# A minibinder against Suppressor of RPS4-RLD 1

The target was Suppressor of RPS4-RLD 1 from Mesangiospermae, possibly a single domain of the protein.

Target sequence: MESAISERQELAKLCSCRDWSKAIRVLDSLLAQSCVIQDICNRAFCYSKLELHKHVIRDCDKALQLEPTLLQAYILKESEWW

Starting binder sequence: MLSLEELQIKLAKLLKSNKHPSKKDAKEILKLIEEIEEELAEKDEDFNIFEKQLIEELKKKIKKKYKIKQ

All structures and binding outcomes here were predicted by computation, and none was measured in an assay.

## The binder's loops and third helix

In round 1, K19Y+N48R+E51R gave a binder predicted to be looser than the starting design, which served as the baseline. In the binder's loops, Lys19 had rested against target Trp81, and Asn48 had hydrogen-bonded to target Gln38. On the third helix, Glu51 had lain against target Gln72. The variant could not be placed reliably on the target, so its contacts were unknown. Arginines may have been too long for the positions beside those glutamines, but their effect could not be separated from that of the tyrosine.

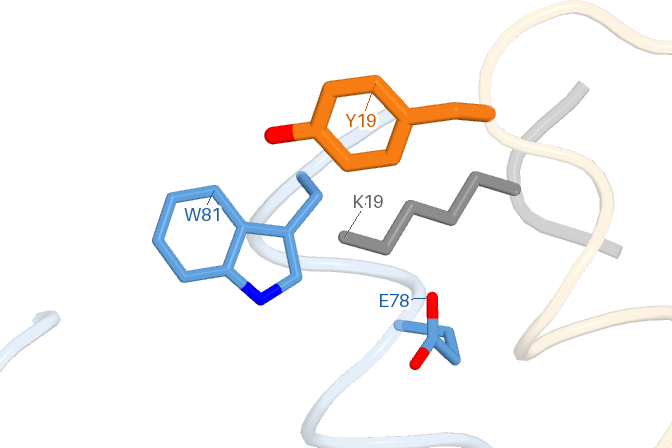
K19Y is shown near target Glu78 and Trp81, with the old side chain in gray, the new one in orange and target residues in blue. In every panel, a dashed line is a polar contact in that particular model; a bond that most other predictions lack is treated as absent in the text.

With I36A+E57P+L58K in place in round 2, predicted binding was weaker than for the baseline. Binder Ile36 had only grazed target Leu71, whereas Glu57 had formed a salt bridge with target Lys49 and Leu58 had leaned on target Ile75. No dependable complex emerged. Proline cannot form a salt bridge and tends to break helices, while lysine would bring a charge to a nonpolar contact. Either could have contributed to the loss.

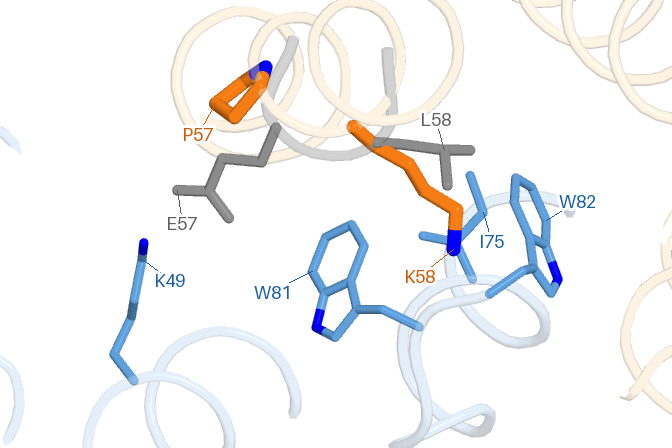
L58K and E57P are shown with target Lys49, Ile75, Trp81 and Trp82.

When F50W+Q53Y was applied in round 3, the hold on the target was expected to weaken. Binder Phe50 had occupied a pocket lined by target Leu11, Cys15, Asn42 and Phe45, while binder Gln53 had just reached target Trp20 and Phe45. The variant's position was uncertain. Enlarging two side chains a helical turn apart may have crowded this largely hydrophobic site.

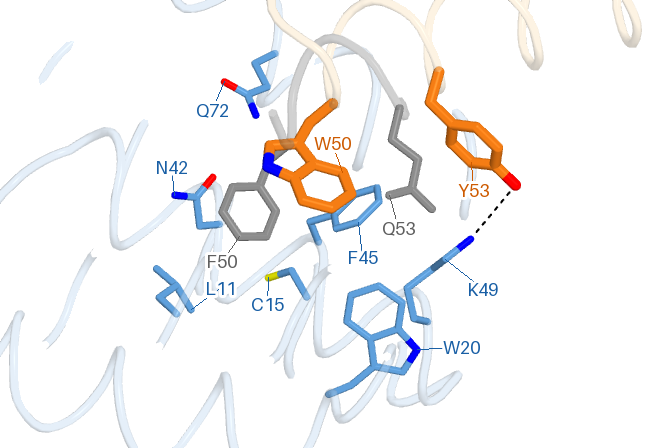
F50W and Q53Y are shown with target Leu11, Cys15, Trp20, Asn42, Phe45, Lys49 and Gln72.

## The surface around target Leu71, Ile75 and Phe45

In round 4, L11I+K13E+L15M was predicted to weaken binding, and the starting design remained the baseline. On the binder's first helix, Leu11 had met target Leu71 and Leu15 had met target Ile75, while Lys13 had no lasting partner. The variant had no trustworthy bound arrangement. Both leucine replacements preserved hydrophobicity, which left altered shape or the charge reversal at position 13 as possible causes.

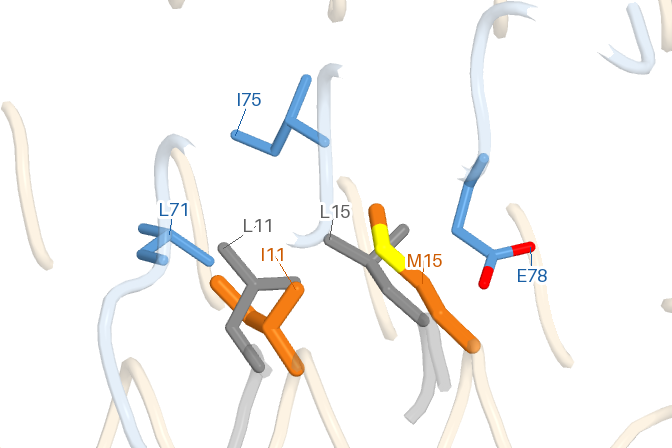
L15M and L11I are shown with target Leu71, Ile75 and Glu78, with the variant laid onto the earlier design's pose.

In round 5, Q53L+K61F gave a binder predicted to be far tighter than the baseline. Where binder Gln53 had made only glancing contact, Leu53 settled against target Phe45. Binder Lys61 had brushed target Ser79, and Phe61 now lay against target Trp81. Elsewhere, binder Ala12 gained contact with target Leu71, binder Asp46 with target Ala12, and binder Phe50 with target Cys46.

Both edits replaced a lightly engaged polar side chain with a hydrophobic one next to an aromatic ring. Shielding those rings from water was a plausible source of the gain, although neither edit was tested alone. Both were carried into the new baseline.

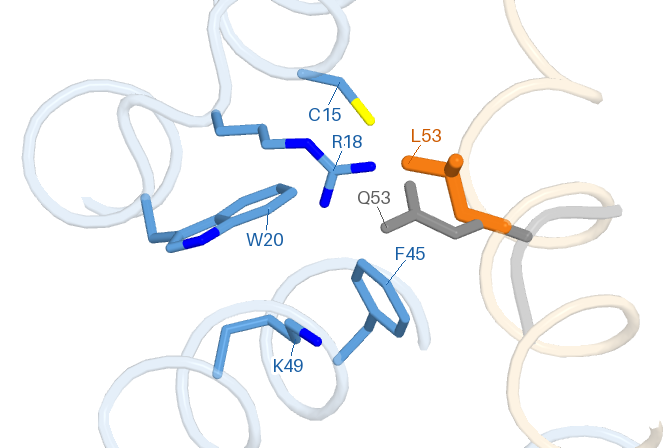
Q53L is shown with target Cys15, Arg18, Trp20, Phe45 and Lys49.

With L15F+L54Y+E57Y in place in round 6, computed binding was much weaker than for the baseline. Binder Leu54 had nestled among target Phe45, Gln72, Ile75 and Leu76. Binder Glu57 had paired with target Lys49 and touched Trp81, while binder Leu15 had skimmed target Leu71 and Ile75. No reliable complex was found. Tyrosine may have been too bulky for the enclosed position 54, and at position 57 it removed the charge needed for the salt bridge.

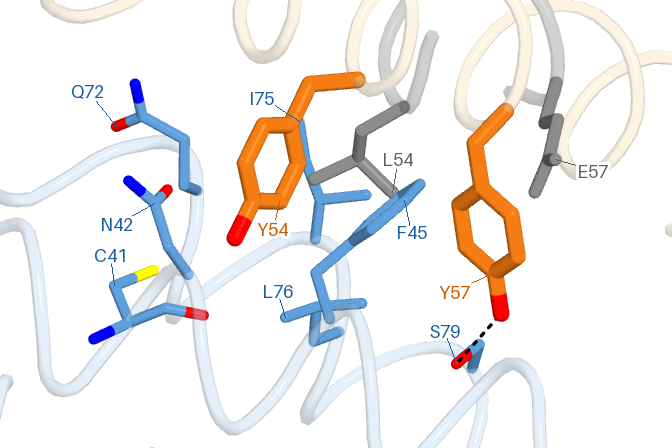
L54Y and E57Y are shown with target Cys41, Asn42, Phe45, Gln72, Ile75, Leu76 and Ser79.

When Q8M+L54D+K65N was applied in round 7, the association was expected to weaken sharply. Binder Gln8 had rested on target Leu71, Leu54 had filled its mostly nonpolar niche, and Lys65 had formed a salt bridge with target Glu80. The new contacts could not be established. Burying an aspartate among hydrophobic residues is costly because its carboxylate must shed water, so L54D was a natural suspect. Losing the charge at position 65 may also have mattered.

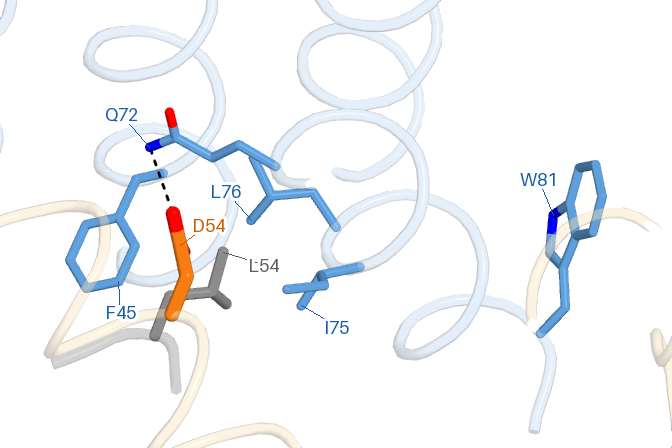
L54D is shown with target Phe45, Gln72, Ile75, Leu76 and Trp81.

In round 8, L11I+L15M was predicted to weaken binding greatly. Binder Leu11 had contacted target Leu71, and Leu15 had lightly touched target Leu71 and Ile75. The variant again lacked a credible placement, this time without K13E, so the pair alone was enough to harm this baseline. Isoleucine branches close to the backbone and methionine is more flexible than leucine, which might have disturbed helix packing. The modest contacts did not explain the size of the loss.

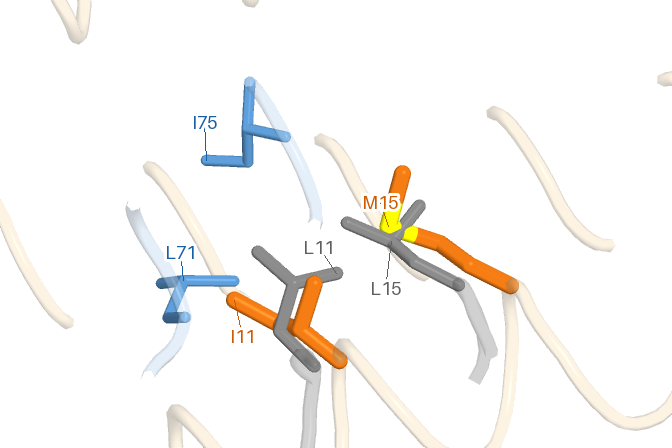
L15M and L11I are shown with target Leu71 and Ile75, with the variant superimposed on the earlier design's pose.

In round 9, A12L+D44P yielded a binder modelled as tighter than the baseline. Binder Ala12 had touched target Leu71 and Tyr74, and Leu12 kept both partners while extending to Thr69 in a target loop. The longer side chain probably covered nonpolar surface that a methyl group could not reach. Binder position 44 made no steady target contact before or after, but proline could have helped by stiffening its loop. Both edits joined the baseline.

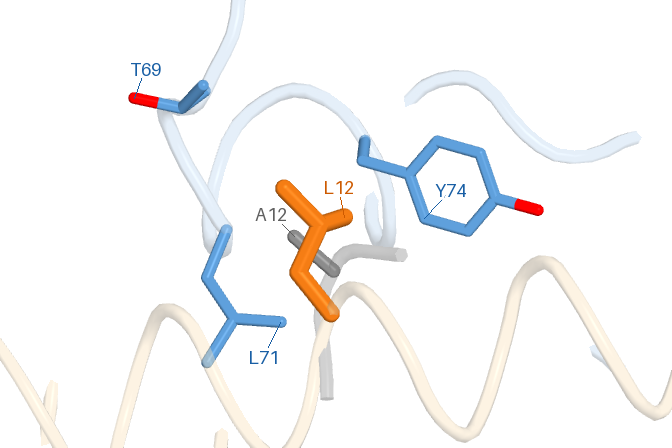
A12L is shown with target Thr69, Leu71 and Tyr74.

With L15A+L54V in place in round 10, predicted binding fell far below that of the baseline. Binder Leu15 had grazed target Leu71, Tyr74 and Ile75, and binder Leu54 had still been seated among target Phe45, Gln72, Ile75 and Leu76. The variant's binding mode was unresolved. Shortening both side chains may have left gaps in the packing, and valine is also less suited to a helix than leucine.

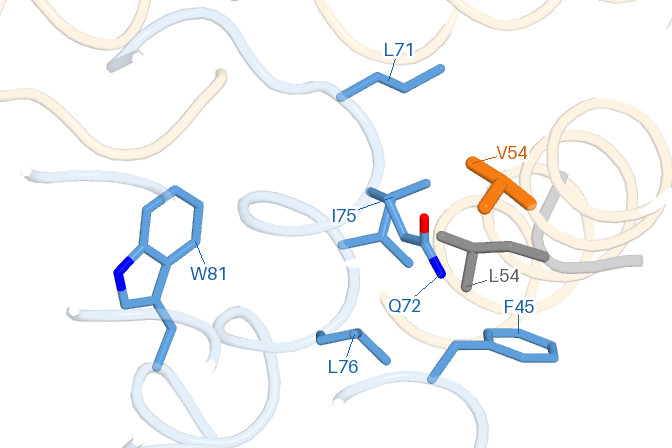
L54V is shown with target Phe45, Leu71, Gln72, Ile75, Leu76 and Trp81.

## The pocket at target Cys15 and its surroundings

When D46E+I49A+K63L was applied in round 11, the hold on the target was expected to strengthen. Binder Asp46 had pressed against target Ala12, whereas Glu46 only brushed target Arg8, Gln9 and Ala12. Binder Ile49 had contacted target Cys15 and Ser16, and Ala49 kept only Cys15. Binder position 63 had no steady target partner in either form.

The added contacts appeared at unedited positions: binder Phe50 reached target Trp20 and Ala23, and binder Leu53 reached target Cys15. Less bulk at position 49 may have let the helix sit closer, though no variant isolated that edit. All three were carried forward.

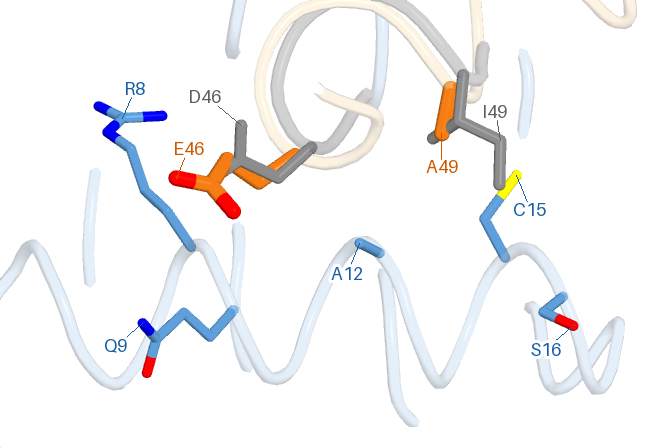
I49A and D46E are shown with target Arg8, Gln9, Ala12, Cys15 and Ser16.

In round 12, F50V+E51I was predicted to weaken binding severely. Binder Phe50 had engaged target Leu11, Cys15, Trp20, Ala23, Asn42, Phe45 and Cys46, of which Val50 retained only Asn42 and Phe45. Binder Ala49 and Leu53 also lost touch with target Cys15. Ile51 met target Gln72 just as Glu51 had, so the likelier cause was that valine left much of the pocket empty.

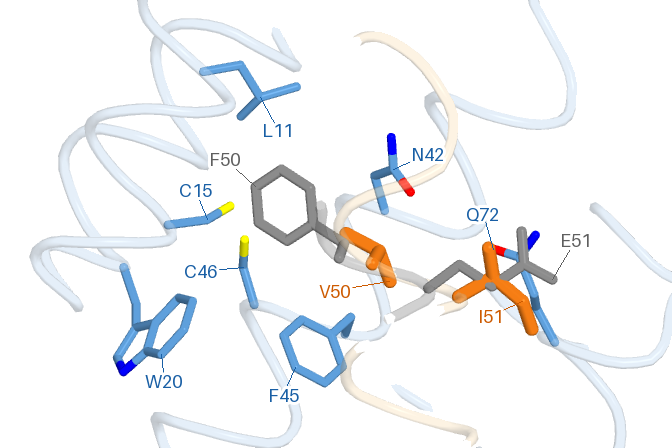
F50V and E51I are shown with target Leu11, Cys15, Trp20, Asn42, Phe45, Cys46 and Gln72.

In round 13, E46Y+L58N gave a binder predicted to be far looser than the baseline. Binder Glu46 had made only marginal contact with target Arg8, Gln9 and Ala12, while Leu58 had lain against target Ile75. The variant could not be positioned with confidence. As in round 2, a polar replacement for Leu58 probably matched the target's isoleucine poorly, but other edits accompanied it on both occasions.

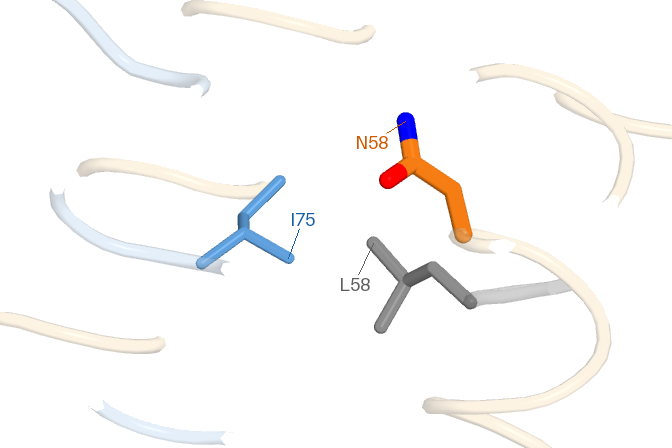
L58N is shown with target Ile75.

With E45K+F50V in place in round 14, modelled binding was much weaker than for the baseline. Binder position 45 had no consistent target contact with either charge. Val50 again reached only target Asn42 and Phe45, giving up the rest of the pocket. Binder Ala49 shifted from target Cys15 to target Ala12, and binder Glu51 picked up target Gln38. The same retreat from the pocket alongside a different companion edit strengthened the inference that valine was too small.

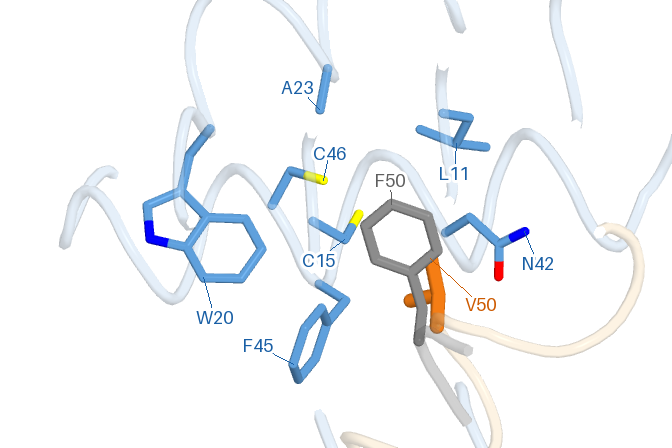
F50V is shown with target Leu11, Cys15, Trp20, Ala23, Asn42, Phe45 and Cys46.

## The target helices bearing Leu71 and Lys49

When Q8K+I55M was applied in round 15, binding was expected to stay about the same, and the baseline was kept. Binder Lys8 lay against target Leu71 as Gln8 had, perhaps because both offer a run of methylene groups. Binder Met55, like Ile55, only skirted target Leu71 and Ile75. Binder Leu15 gained firmer contact with target Ile75, while Phe50 lost target Ala23.

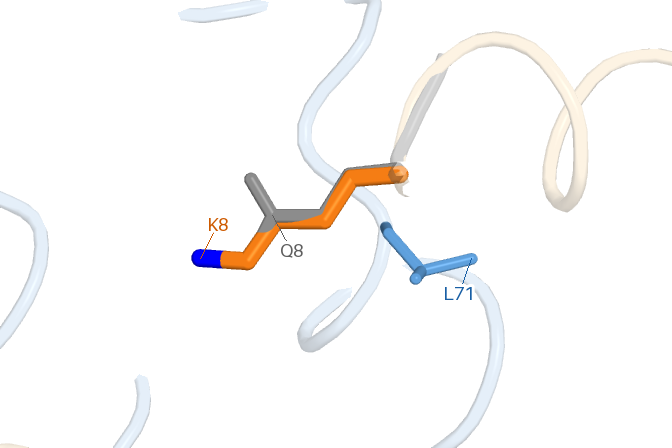
Q8K is shown with target Leu71.

In round 16, K52R+E57D was predicted to improve binding, and both edits entered the baseline. Binder Asp57 preserved the salt bridge to target Lys49 but gave up the contact Glu57 had made with target Phe45. Neither lysine nor arginine at binder position 52 engaged the target steadily. Binder Leu58 gained target Trp82, and Phe50 lost target Ala23. The shorter acid may have held the charge pair with less loss of side-chain freedom, but the contacts did not clearly account for the gain.

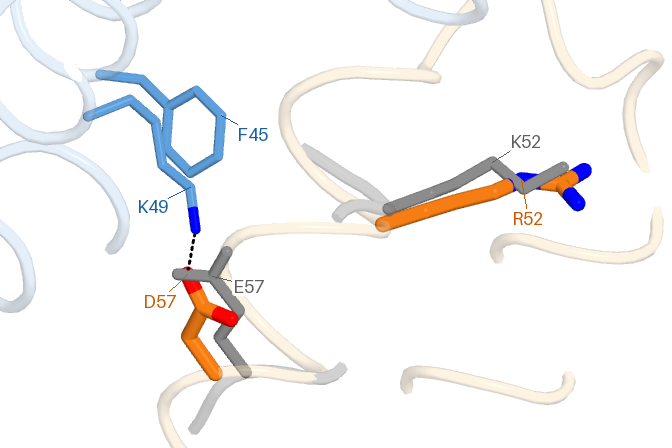
E57D and K52R are shown with target Phe45 and Lys49.

In round 17, F50L+L54V produced a binder computed to be far looser than the baseline. Binder Leu50 kept target Leu11, Cys15, Asn42 and Phe45 but missed Trp20 and Cys46, which the phenyl ring had reached. Binder Val54 retained the same partners as Leu54: target Phe45, Gln72, Ile75 and Leu76. Binder Ala49 lost target Cys15, and Glu51 gained target Gln38. Incomplete filling of the pocket was a plausible cause, although valine at position 54 may also have fitted its neighbours less snugly.

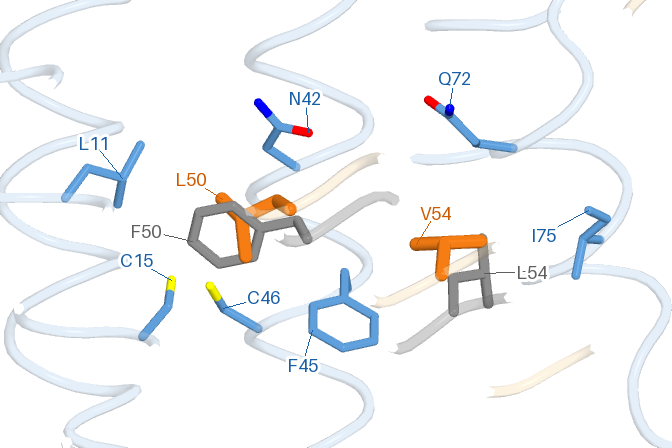
F50L and L54V are shown with target Leu11, Cys15, Asn42, Phe45, Cys46, Gln72 and Ile75.

## The interface as a whole

The best design was the baseline set in round 16, which was predicted to bind far better than the starting design. It carried A12L+D44P+D46E+I49A+K52R+Q53L+E57D+K61F+K63L, and its interface was modelled with confidence.

Final binder sequence: MLSLEELQIKLLKLLKSNKHPSKKDAKEILKLIEEIEEELAEKPEEFNAFERLLIEDLKKFILKKYKIKQ

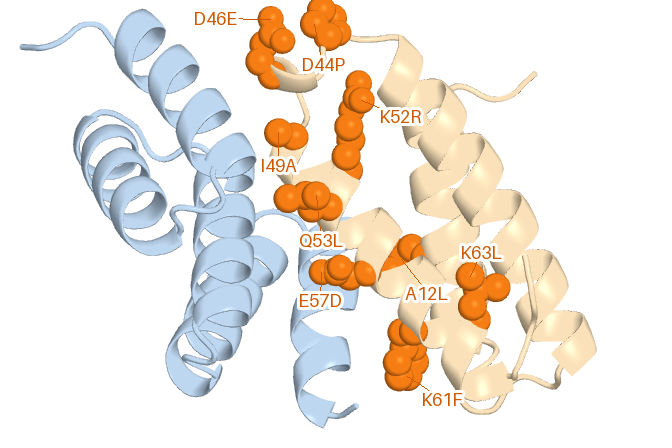
The whole final complex is shown with the target in pale blue, the binder in pale orange and side chains that differ from the start as orange spheres.

The predictions favored a hydrophobic stripe along the binder's third helix. Phenylalanine at position 50 filled the pocket formed by target Leu11, Cys15, Trp20, Asn42, Phe45 and Cys46, and leucine at 54 fitted among target Phe45, Gln72, Ile75 and Leu76. Binder Leu53 covered target Phe45, Leu58 met target Ile75 and Trp82, and Phe61 ended up against target Trp82. Beside this stripe, the preferred design had a small residue at 49 next to target Cys15 and an acid at 57 opposite target Lys49.

On the binder's first helix, the predictions favored leucine at 12 against target Thr69, Leu71 and Tyr74, with the leucines at 11 and 15 retained. Binder Lys16 rested on target Tyr74, and Lys19 in the following loop hydrogen-bonded to it.

The changes to avoid, inferred from edits made in combination, were smaller or larger side chains at binder positions 50 and 54, polar or charged ones at 54 and 58, and loss of the acid at 57. Hydrophobic character alone was not enough, since even conservative exchanges among nonpolar residues brought large losses in predicted binding.